# Antibody Fv design against a *Reichenbachiella* sulfur carrier protein

The target is a sulfur carrier protein from *Reichenbachiella*.

Target sequence: MKVKLNDREIQIHTENNQLIELMKTNQLYHESGIAVAINEEILPRTIWEQYQVQDNDNILIITATQGG

Starting Fv, numbered sequentially along each chain: VH: EVQLQQSGAELVKPGASVKLSCKASGYTFILYNIHWVKQRPGRGLEWIGRIDTFDDDTKYNEKFKSKATLTVDKPSSTAYMQLSSLTSEDSAVYYCARTRIVGKYELDYWGQGTTLTVSS VL: QAVVTQESALTTSPGETVTLTCRSSTGAVTTGHYANWVQEKPDHLFTGLIGGTSNRLPGVPARFSGSLIGNKAALTITGAQTEDEAIYFCALVSKDVTVFGGGTKLTVL

Co-folded model of the target and the binder:
Amino acid sequence: MKVKLNDREIQIHTENNQLIELMKTNQLYHESGIAVAINEEILPRTIWEQYQVQDNDNILIITATQGG
Amino acid sequence: EVQLQQSGAELVKPGASVKLSCKASGYTFILYNIHWVKQRPGRGLEWIGRIDTFDDDTKYNEKFKSKATLTVDKPSSTAYMQLSSLTSEDSAVYYCARTRIVGKYELDYWGQGTTLTVSS
Amino acid sequence: QAVVTQESALTTSPGETVTLTCRSSTGAVTTGHYANWVQEKPDHLFTGLIGGTSNRLPGVPARFSGSLIGNKAALTITGAQTEDEAIYFCALVSKDVTVFGGGTKLTVL
């Protein structure tokens, strides 16, 4: 399947489509200070471990840093 | 192969309740909303509501808010719609359909429909 | 509450191009309405054709295309075939509400 990850088109095997693994493989997973948007909507953190990337998903990993 | 398999036809009396089912297969159930749609001859399609299958959040067409109750059973990948206080106006074919839980809003797969007849 | 209006019926011939339209009572149809086109064939067979205004869904023949024309969503069938004889519904979709049109019965003679 084909998806976008931070504006880059990438190919993903359908049997290896877990969001968390994709994030780790691309060194984009962090315990805090990040958010995930799928198709211009925020994906709640509670579903990240169960989310499987779908064909033509537009995935944006957002780094959110606040003073403090 | 994605499938939404709906329960069989129902014949019920006025004033009763009925619970219709929509069993999903061939995809990860919690990644898609389930929508329910009513079809009567000559009246087109009416959207009843949708349920988020991950967190059970529901949205209803105001017209159906006191008529329909949407639930899911995640272990069986099955969505349900209960219709209460049935009248002849509830006689219709009812469909389930899915959209992704995030963005796109594409009604790509539909169930085969369940015919409900409310008869005295 | 929005009312979505479609042509009640259209007739075309094999090989012709036909365009179905979808209008909202509340104003112009935009990409933010995520217009969908759904085909109903005999025995209550519903199939999604187009979502998000113009995105052709998997397995849908290339002759089907979606667009915005003026203030309306449009489904264009380029080179209509006899098996395209069906009822076509549009839907305007938001996060919290979906509104269907009345459906267009397409006859292909």
């Amino acid at each position: 399947m084909k998806v976008k990850l931070n504006d880059r088109e990438i190919q993903i095997h359908t049997e290896n489509n877990q969001l968390i693994e994709l994030m780790k493989t691309n060194q984009l997973y962090h315990e805090s200070g990040i958010a995930v948007a799928i198709n211009e909507e925020i994906l709640p953190r509670t579903i990240w471990e169960q989310y499987q990337v779908q064909d033509n998903d537009n995935i944006l990993i957002i780094t959110a840093t606040q003073g403090g | 192969e994605v499938q939404l398999q709906q329960s069989g036809a129902e014949l019920v009396k006025p004033g009763a309740s009925v619970k219709l089912s929509c069993k999903a297969s061939g995809y990860t159930f919690i990644l898609y909303n389930i929508h329910w749609v009513k079809q009567r001859p000559g009246r087109g399609l009416e959207w009843i509501g949708r349920i988020d299958t991950f967190d059970d959040d529901t949205k209803y067409n105001e017209k159906f808010k006191s008529k329909a109750t949407l639930t899911v059973d995640k272990p069986s990948s099955t969505a349900y719609m209960q219709l209460s206080s049935l009248t002849s106006e509830d006689s219709a074919v009812y469909y389930c359909a899915r959209t992704r839980i995030v963005g796109k809003y594409e009604l790509d797969y539909w169930g085969q429909g369940t015919t409900l007849t409310v008869s005295s | 509450q929005a009312v979505v209006t479609q042509e009640s019926a259209l007739t075309t011939s094999p090989g012709e191009t036909v365009t179905l339209t979808c209008r909202s009572s509340t104003g112009a149809v935009t990409t933010g309405h995520y217009a969908n086109w759904v085909q109903e064939k005999p025995d209550h067979l519903f199939t999604g054709l187009i979502g998000g205004t113009s995105n052709r869904l998997p397995g849908v023949p290339a002759r089907f295309s979606g667009s915005l024309i003026g203030n309306k969503a449009a489904l264009t069938i380029t080179g209509a075939q006899t098996e395209d004889e069906a009822i076509y519904f549009c839907a305007l979709v938001s996060k919290d509400v979906t509104v269907f049109g009345g459906g267009t019965k397409l006859t292909v003679l």

All structures and binding changes described here are computed predictions, not measurements.

## 1. VH L31N + VH I101L + VL H33Y

In the starting design, VH Leu31 in CDR-H1 rests against target Tyr51 and Gln52. VH Ile101 in CDR-H3 grazes target Glu41 and Ile47, and VL His33 in CDR-L1 has no lasting contact. The design with all three swaps comes out ahead in the prediction and becomes the current lead.

VH Asn31 hydrogen-bonds to the backbone of target Gln50 and Gln52, while VH Leu101 only brushes target Ile47 and VL Tyr33 stays unengaged. Elsewhere, VH Tyr32 settles against target Gln54, and VH Val102 loses its contact with target Tyr51. Pairing an amide with exposed backbone is a plausible source of the gain, although the swaps cannot be separated.

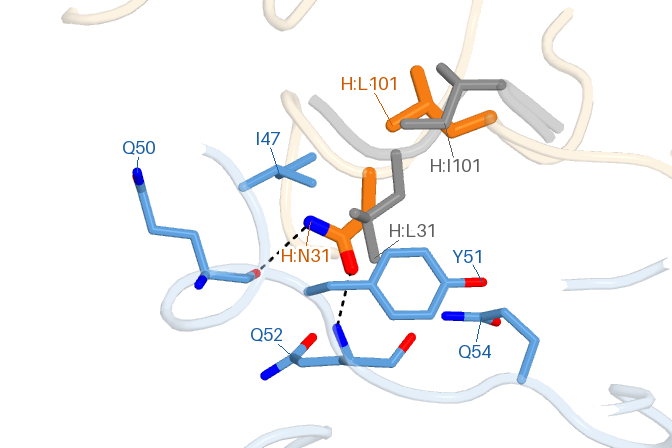
VH L31N + I101L, with old side chains in gray, new ones in orange, and target Ile47, Gln50, Tyr51, Gln52 and Gln54 in blue. Dashes in these pictures mark polar contacts in a single prediction; only those that persist from model to model count as bonds in the text.

## 2. VH N31D

Aspartate replaces VH Asn31, which bonds to the backbone of target Gln50 and Gln52. The swap is predicted to weaken binding greatly, and the lead is kept.

No reliable docking arrangement emerges. Aspartate has nearly the shape of asparagine, but its side chain is charged and cannot donate a hydrogen bond, which suggests that this stretch of backbone prefers a neutral partner.

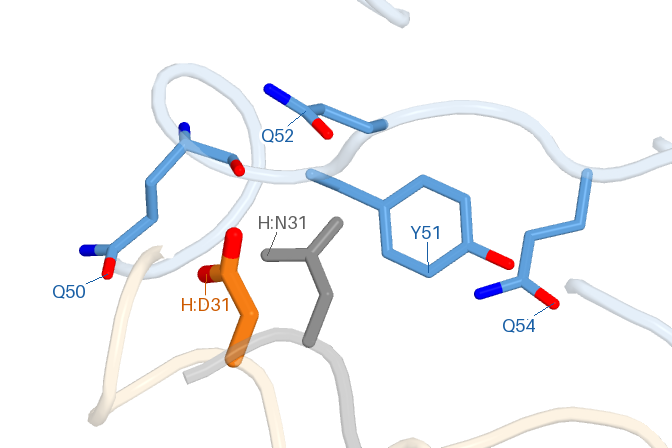
VH N31D beside target Gln50, Tyr51, Gln52 and Gln54.

## 3. VH N31A + K104R + Y105R

The backbone-binding VH Asn31 changes along with two CDR-H3 residues. VH Lys104 lies against target Asn39 and bonds to the backbone of target Asn56, while VH Tyr105 both touches and hydrogen-bonds to target Glu41. This design comes out far behind in the prediction.

The Fv shifts on the target. VH Ala31 merely skims target Ile47, VH Arg104 contacts target Gln54 and makes a backbone hydrogen bond to it, and VH Arg105 forms a salt bridge with target Glu41. Some new packing appears elsewhere, but VH Thr28 and Tyr32 lose their hydrogen bonds and VH Ile30 leaves target Gln50. The new interactions apparently do not repay the loosening of CDR-H1.

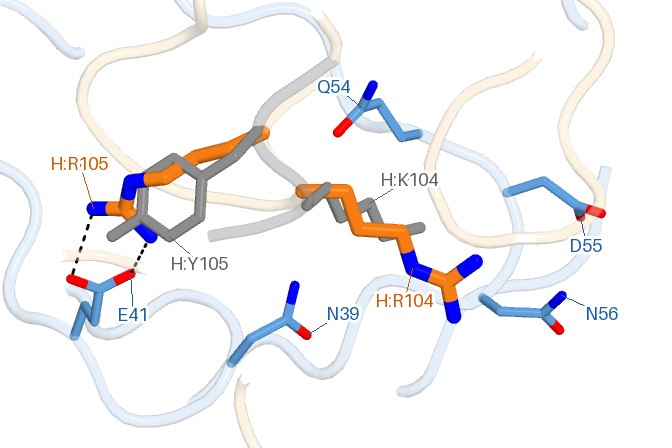
VH K104R + Y105R near target Asn39, Glu41, Gln54 and Asn56, with the old binder laid onto the new pose.

## 4. VH T28S

VH Thr28 in CDR-H1 hydrogen-bonds to target Gln52, and serine keeps its hydroxyl while dropping its methyl group. The swap is predicted to strengthen binding and joins the current lead.

VH Ser28 only grazes target Gln52, but VH Asn31 now packs against that residue. The smaller side chain may let its neighbor sit closer, a benefit that could outweigh the lost hydrogen bond.

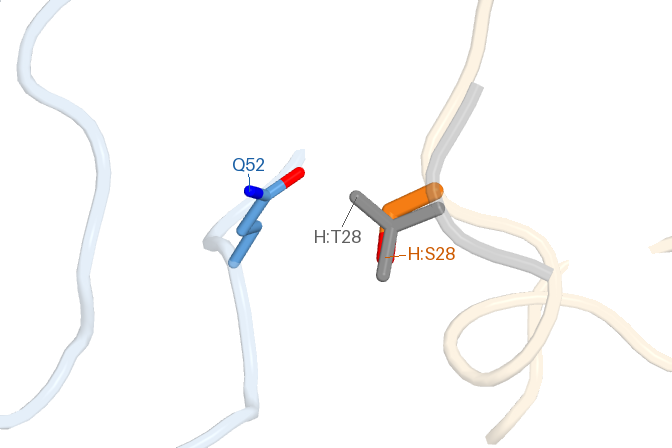
VH T28S beside target Gln52.

## 5. VH N31Q + K104R + Y105F

These are chemically conservative swaps at VH Asn31, which engages target Gln50 through Gln52, VH Lys104, which meets target Asn39 and Asn56, and VH Tyr105, which bonds to target Glu41. In the prediction, the design falls far behind the current lead.

The Fv cannot be placed with confidence. Glutamine carries its amide one carbon farther out, arginine enlarges the charged tip, and phenylalanine lacks a hydroxyl for the glutamate. Any of these could contribute.

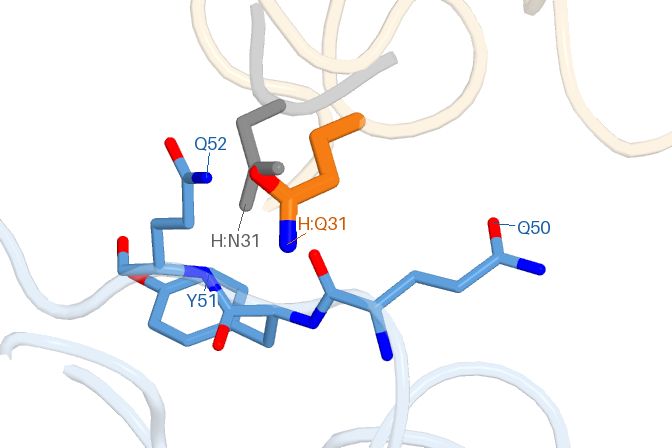
VH N31Q beside target Gln50, Tyr51 and Gln52.

## 6. VH S28K + V102N + Y105W

VH Ser28 makes only glancing contact with target Gln52. VH Val102 nestles against target Ile38 and Glu41 and bonds through its backbone to target Asn39, and VH Tyr105 also engages target Glu41. Together the swaps are predicted to weaken binding sharply.

There is no dependable complex to inspect. A polar asparagine probably suits target Ile38 poorly, and tryptophan cannot reproduce the tyrosine hydroxyl, but neither effect is isolated from that of the added lysine.

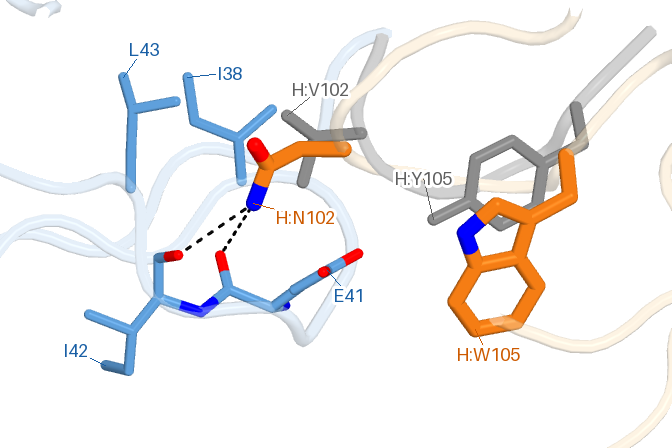
VH V102N + Y105W with target Ile38, Glu41, Ile42 and Leu43.

## 7. VH G103Y

VH Gly103 in CDR-H3 makes a backbone hydrogen bond to target Glu41. With tyrosine in its place, the design comes out far behind in the prediction.

The binding mode becomes uncertain. Glycine allows close approach and unusual backbone angles, so a side chain here may either collide with the target or distort the loop.

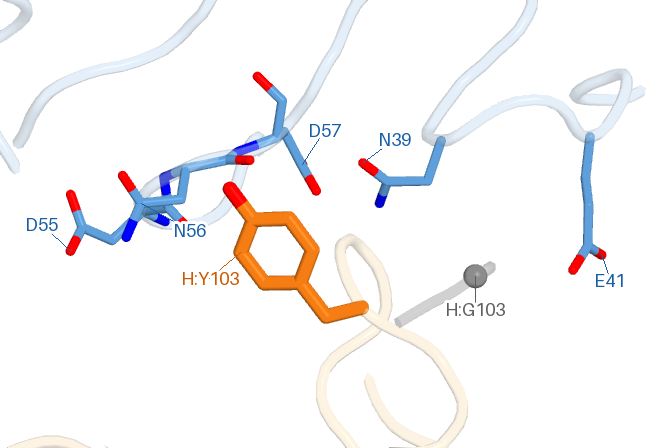
VH G103Y laid onto the earlier design's pose, among target Asn39, Glu41, Asp55, Asn56 and Asp57.

## 8. VL D96Y

Tyrosine replaces VL Asp96, a CDR-L3 residue with no consistent target contact. Predicted binding is essentially unchanged, and the lead keeps its aspartate.

VL Tyr96 does not engage the target either, which probably explains why so large a change in size and charge matters so little.

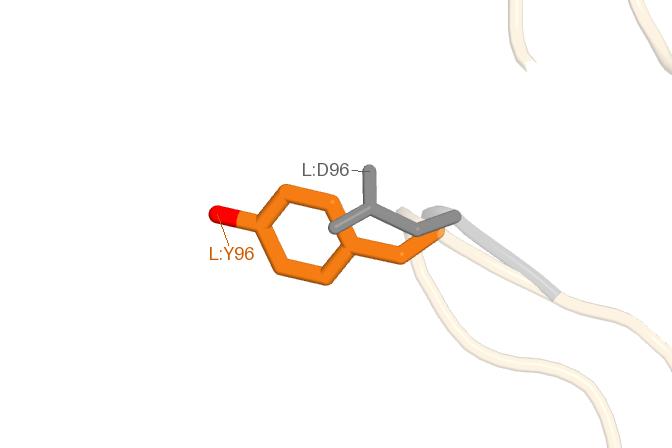
VL D96Y, with no target residue near enough to draw.

## 9. VH G103K

This swap puts a flexible, positively charged lysine at VH Gly103, whose backbone bonds to target Glu41. It is predicted to weaken binding severely.

No trustworthy pose results, even though acidic target residues lie nearby. Since lysine and tyrosine fare alike despite their different chemistry, the likely constraint is space or backbone shape.

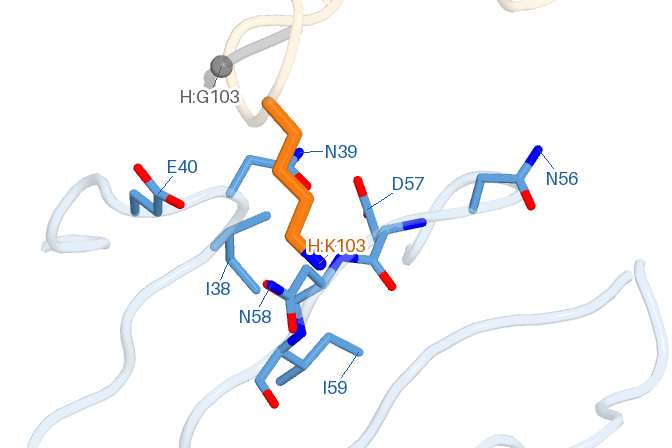
VH G103K laid onto the earlier design's pose, near target Ile38, Asn39, Glu40, Asn56 and Asp57.

## 10. VH Y32H

VH Tyr32 in CDR-H1 lies against target Gln54 and hydrogen-bonds to it. The histidine design comes out behind the current lead in the prediction.

VH His32 retains only a faint contact with target Gln54. Although aromatic and polar, it seems too short to supply either the packing or the bond.

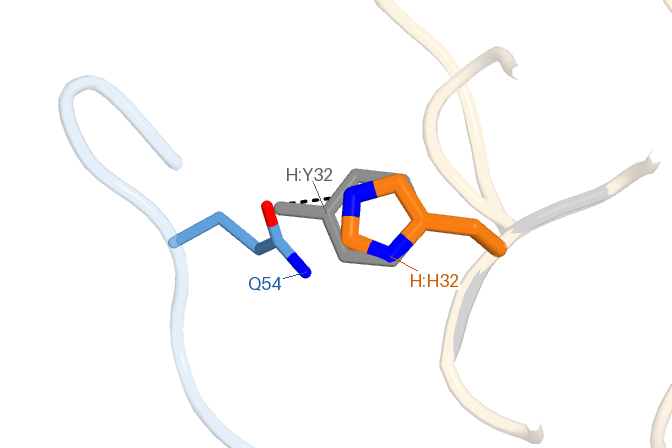
VH Y32H beside target Gln54.

## 11. VH F54L + VL N55V + VL K95I

VH Phe54 in CDR-H2 covers the helical target residues Thr46 and Ile47. VL Asn55 in CDR-L2 and VL Lys95 in CDR-L3 just reach target Asn56 and Glu41, respectively. Binding is predicted to weaken greatly with these swaps.

VH Leu54 contacts target Ile47 and Gln50, VL Val55 has no stable partner, and VL Ile95 rests on target Glu41. VH Ile30 and Asn31 lose their hold on target Gln50, and VH Asn31 also leaves target Tyr51, though it gains a bond to target Gln52 and VH Leu101 picks up the tyrosine. Poorer coverage of the helix may be responsible, as may replacing a positive residue with a hydrophobic one beside a glutamate.

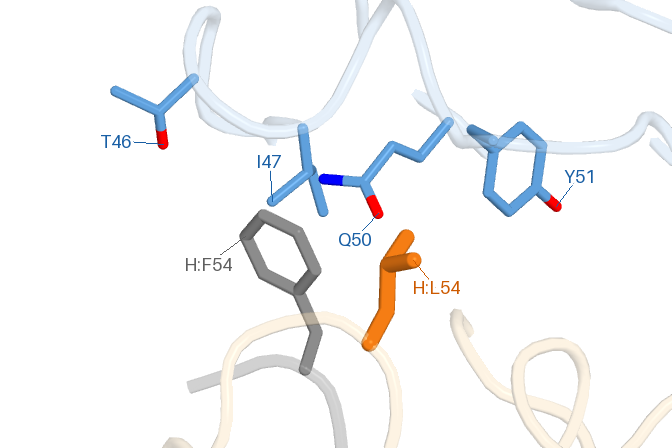
VH F54L with target Thr46, Ile47, Gln50 and Tyr51.

## 12. VH Y32A

Alanine removes the ring and hydroxyl with which VH Tyr32 engages target Gln54. The prediction puts this design far behind the current lead.

The Fv no longer docks convincingly. The loss is larger than with histidine, which suggests that a ring of some kind helps to fill this site or support the loop.

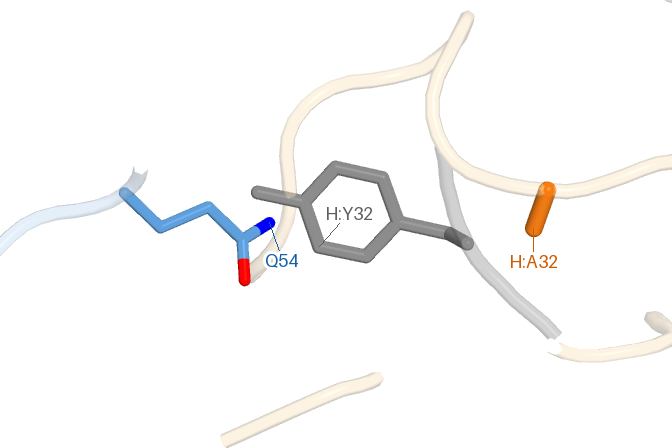
VH Y32A beside target Gln54.

## 13. VH Y32Q + R100Y

VH Tyr32, the partner of target Gln54, changes together with VH Arg100 in CDR-H3, which bonds to the backbone of target Asp55 and forms a salt bridge with target Asp57. The pair is predicted to weaken binding by a wide margin.

New contacts cannot be assigned reliably. Tyrosine cannot replace the arginine's charge, and glutamine has no ring. Because other swaps of VH Tyr32 are costly alone, the arginine's share remains unknown.

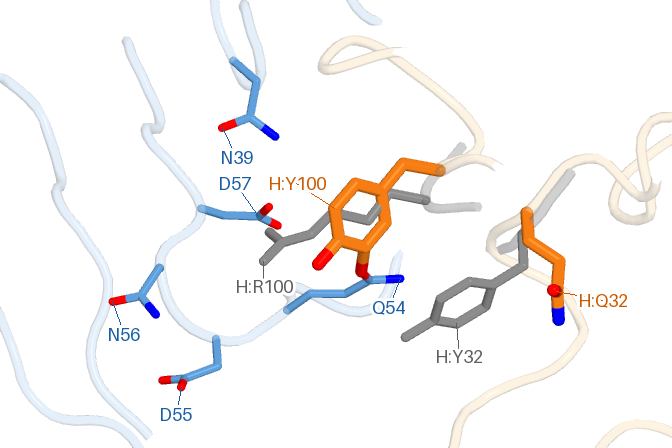
VH Y32Q + R100Y near target Asn39, Gln54, Asp55, Asn56 and Asp57.

## 14. VH Y32L + G103H + K104Q

In the current lead, VH Tyr32 holds target Gln54, VH Gly103 bonds to target Glu41, and VH Lys104 spans target Asn39 and Asn56. Swapping all three leaves the design far behind in the prediction.

Its orientation on the target is unresolved. The single swaps at VH Tyr32 and Gly103 suggest that either position could account for this, so little can be inferred about VH Gln104.

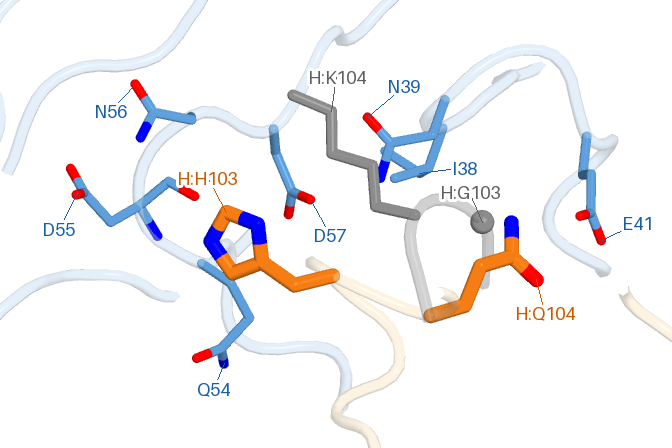
VH G103H + K104Q laid onto the earlier design's pose, near target Asn39, Glu41, Gln54 and Asn56.

## 15. VH S28T + N31L + Y105D

VH Ser28, at the edge of target Gln52, and VH Asn31, bound along target Gln50 through Gln52, revert to their starting identities. Aspartate also replaces VH Tyr105, a partner of target Glu41. The combination is predicted to weaken binding greatly.

No well-defined complex is found. The reversions presumably give up earlier gains, but the starting design docks with both residues, so repulsion between VH Asp105 and target Glu41 is a plausible further cause.

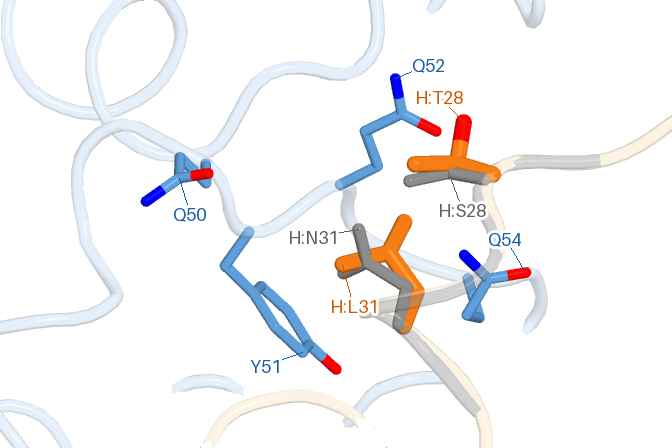
VH S28T + N31L laid onto the earlier design's pose, beside target Gln50, Tyr51, Gln52 and Gln54.

## 16. VH D52N + D57S

Neutral polar residues replace VH Asp52 and VH Asp57 in CDR-H2, neither of which keeps contact with the target. The design comes out ahead in the prediction and becomes the current lead.

VH Asn52 and Ser57 also stay clear of the target, and VH Tyr105 loses its packing against target Glu41 while keeping the hydrogen bond. The contacts do not explain the gain. Reduced negative charge near a partly acidic surface is one possibility.

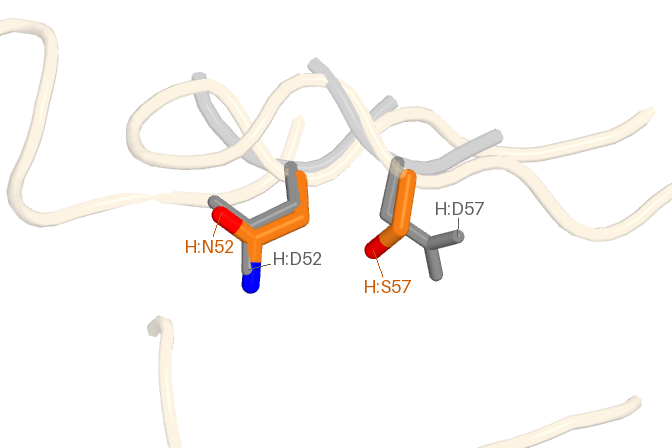
VH D52N + D57S, with no target residue near enough to draw.

## 17. VH K104N

VH Lys104 lies against target Asn39 and bonds to the backbone of target Asn56. The asparagine design comes out about level in the prediction, so the lysine stays.

VH Asn104 keeps the contact with target Asn39 but loses the hydrogen bond. Neither that bond nor the positive charge appears essential.

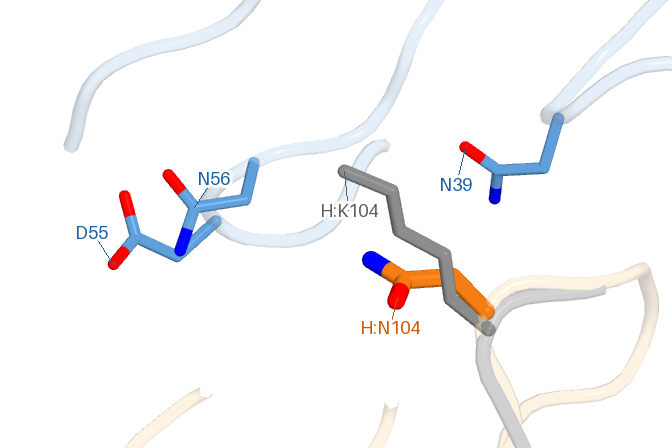
VH K104N with target Asn39, Asp55 and Asn56.

## The final design and what the predictions favor

Design 16 is the best overall and comes out far ahead of the start in the prediction, with a confidently modelled interface. It carries VH T28S + L31N + D52N + D57S + I101L and VL H33Y.

Final Fv: VH: EVQLQQSGAELVKPGASVKLSCKASGYSFINYNIHWVKQRPGRGLEWIGRINTFDDSTKYNEKFKSKATLTVDKPSSTAYMQLSSLTSEDSAVYYCARTRLVGKYELDYWGQGTTLTVSS VL: QAVVTQESALTTSPGETVTLTCRSSTGAVTTGYYANWVQEKPDHLFTGLIGGTSNRLPGVPARFSGSLIGNKAALTITGAQTEDEAIYFCALVSKDVTVFGGGTKLTVL

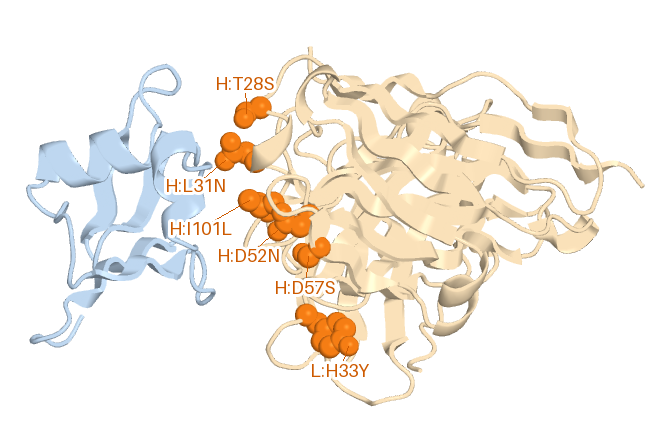
The whole final complex, with the target in pale blue, the binder in pale orange and side chains that differ from the start as orange spheres.

VH carries the modelled interface. In CDR-H1, the predictions favor the short, neutral amide of VH Asn31 against the backbone of target Gln50 and Gln52, the ring and hydroxyl of VH Tyr32 against target Gln54, and a small serine at VH position 28. The hydrophobic VH Ile30 and Phe54 cover the target helix at Thr46, Ile47 and Gln50, although neither is tested alone.

In CDR-H3, the clearest preference is for glycine at VH position 103. The favored designs also keep the positive VH Arg100 facing target Asp57, the compact, hydrophobic VH Val102 on target Ile38, and the hydrogen-bonding VH Tyr105 at target Glu41, though that evidence comes from combined swaps. VH position 104 accepts asparagine as well as lysine, and neutral residues at VH positions 52 and 57 are favored as a pair.

The predictions argue against a negative charge at VH position 31 and probably 105, a smaller side chain at VH position 32, and added bulk at VH position 103.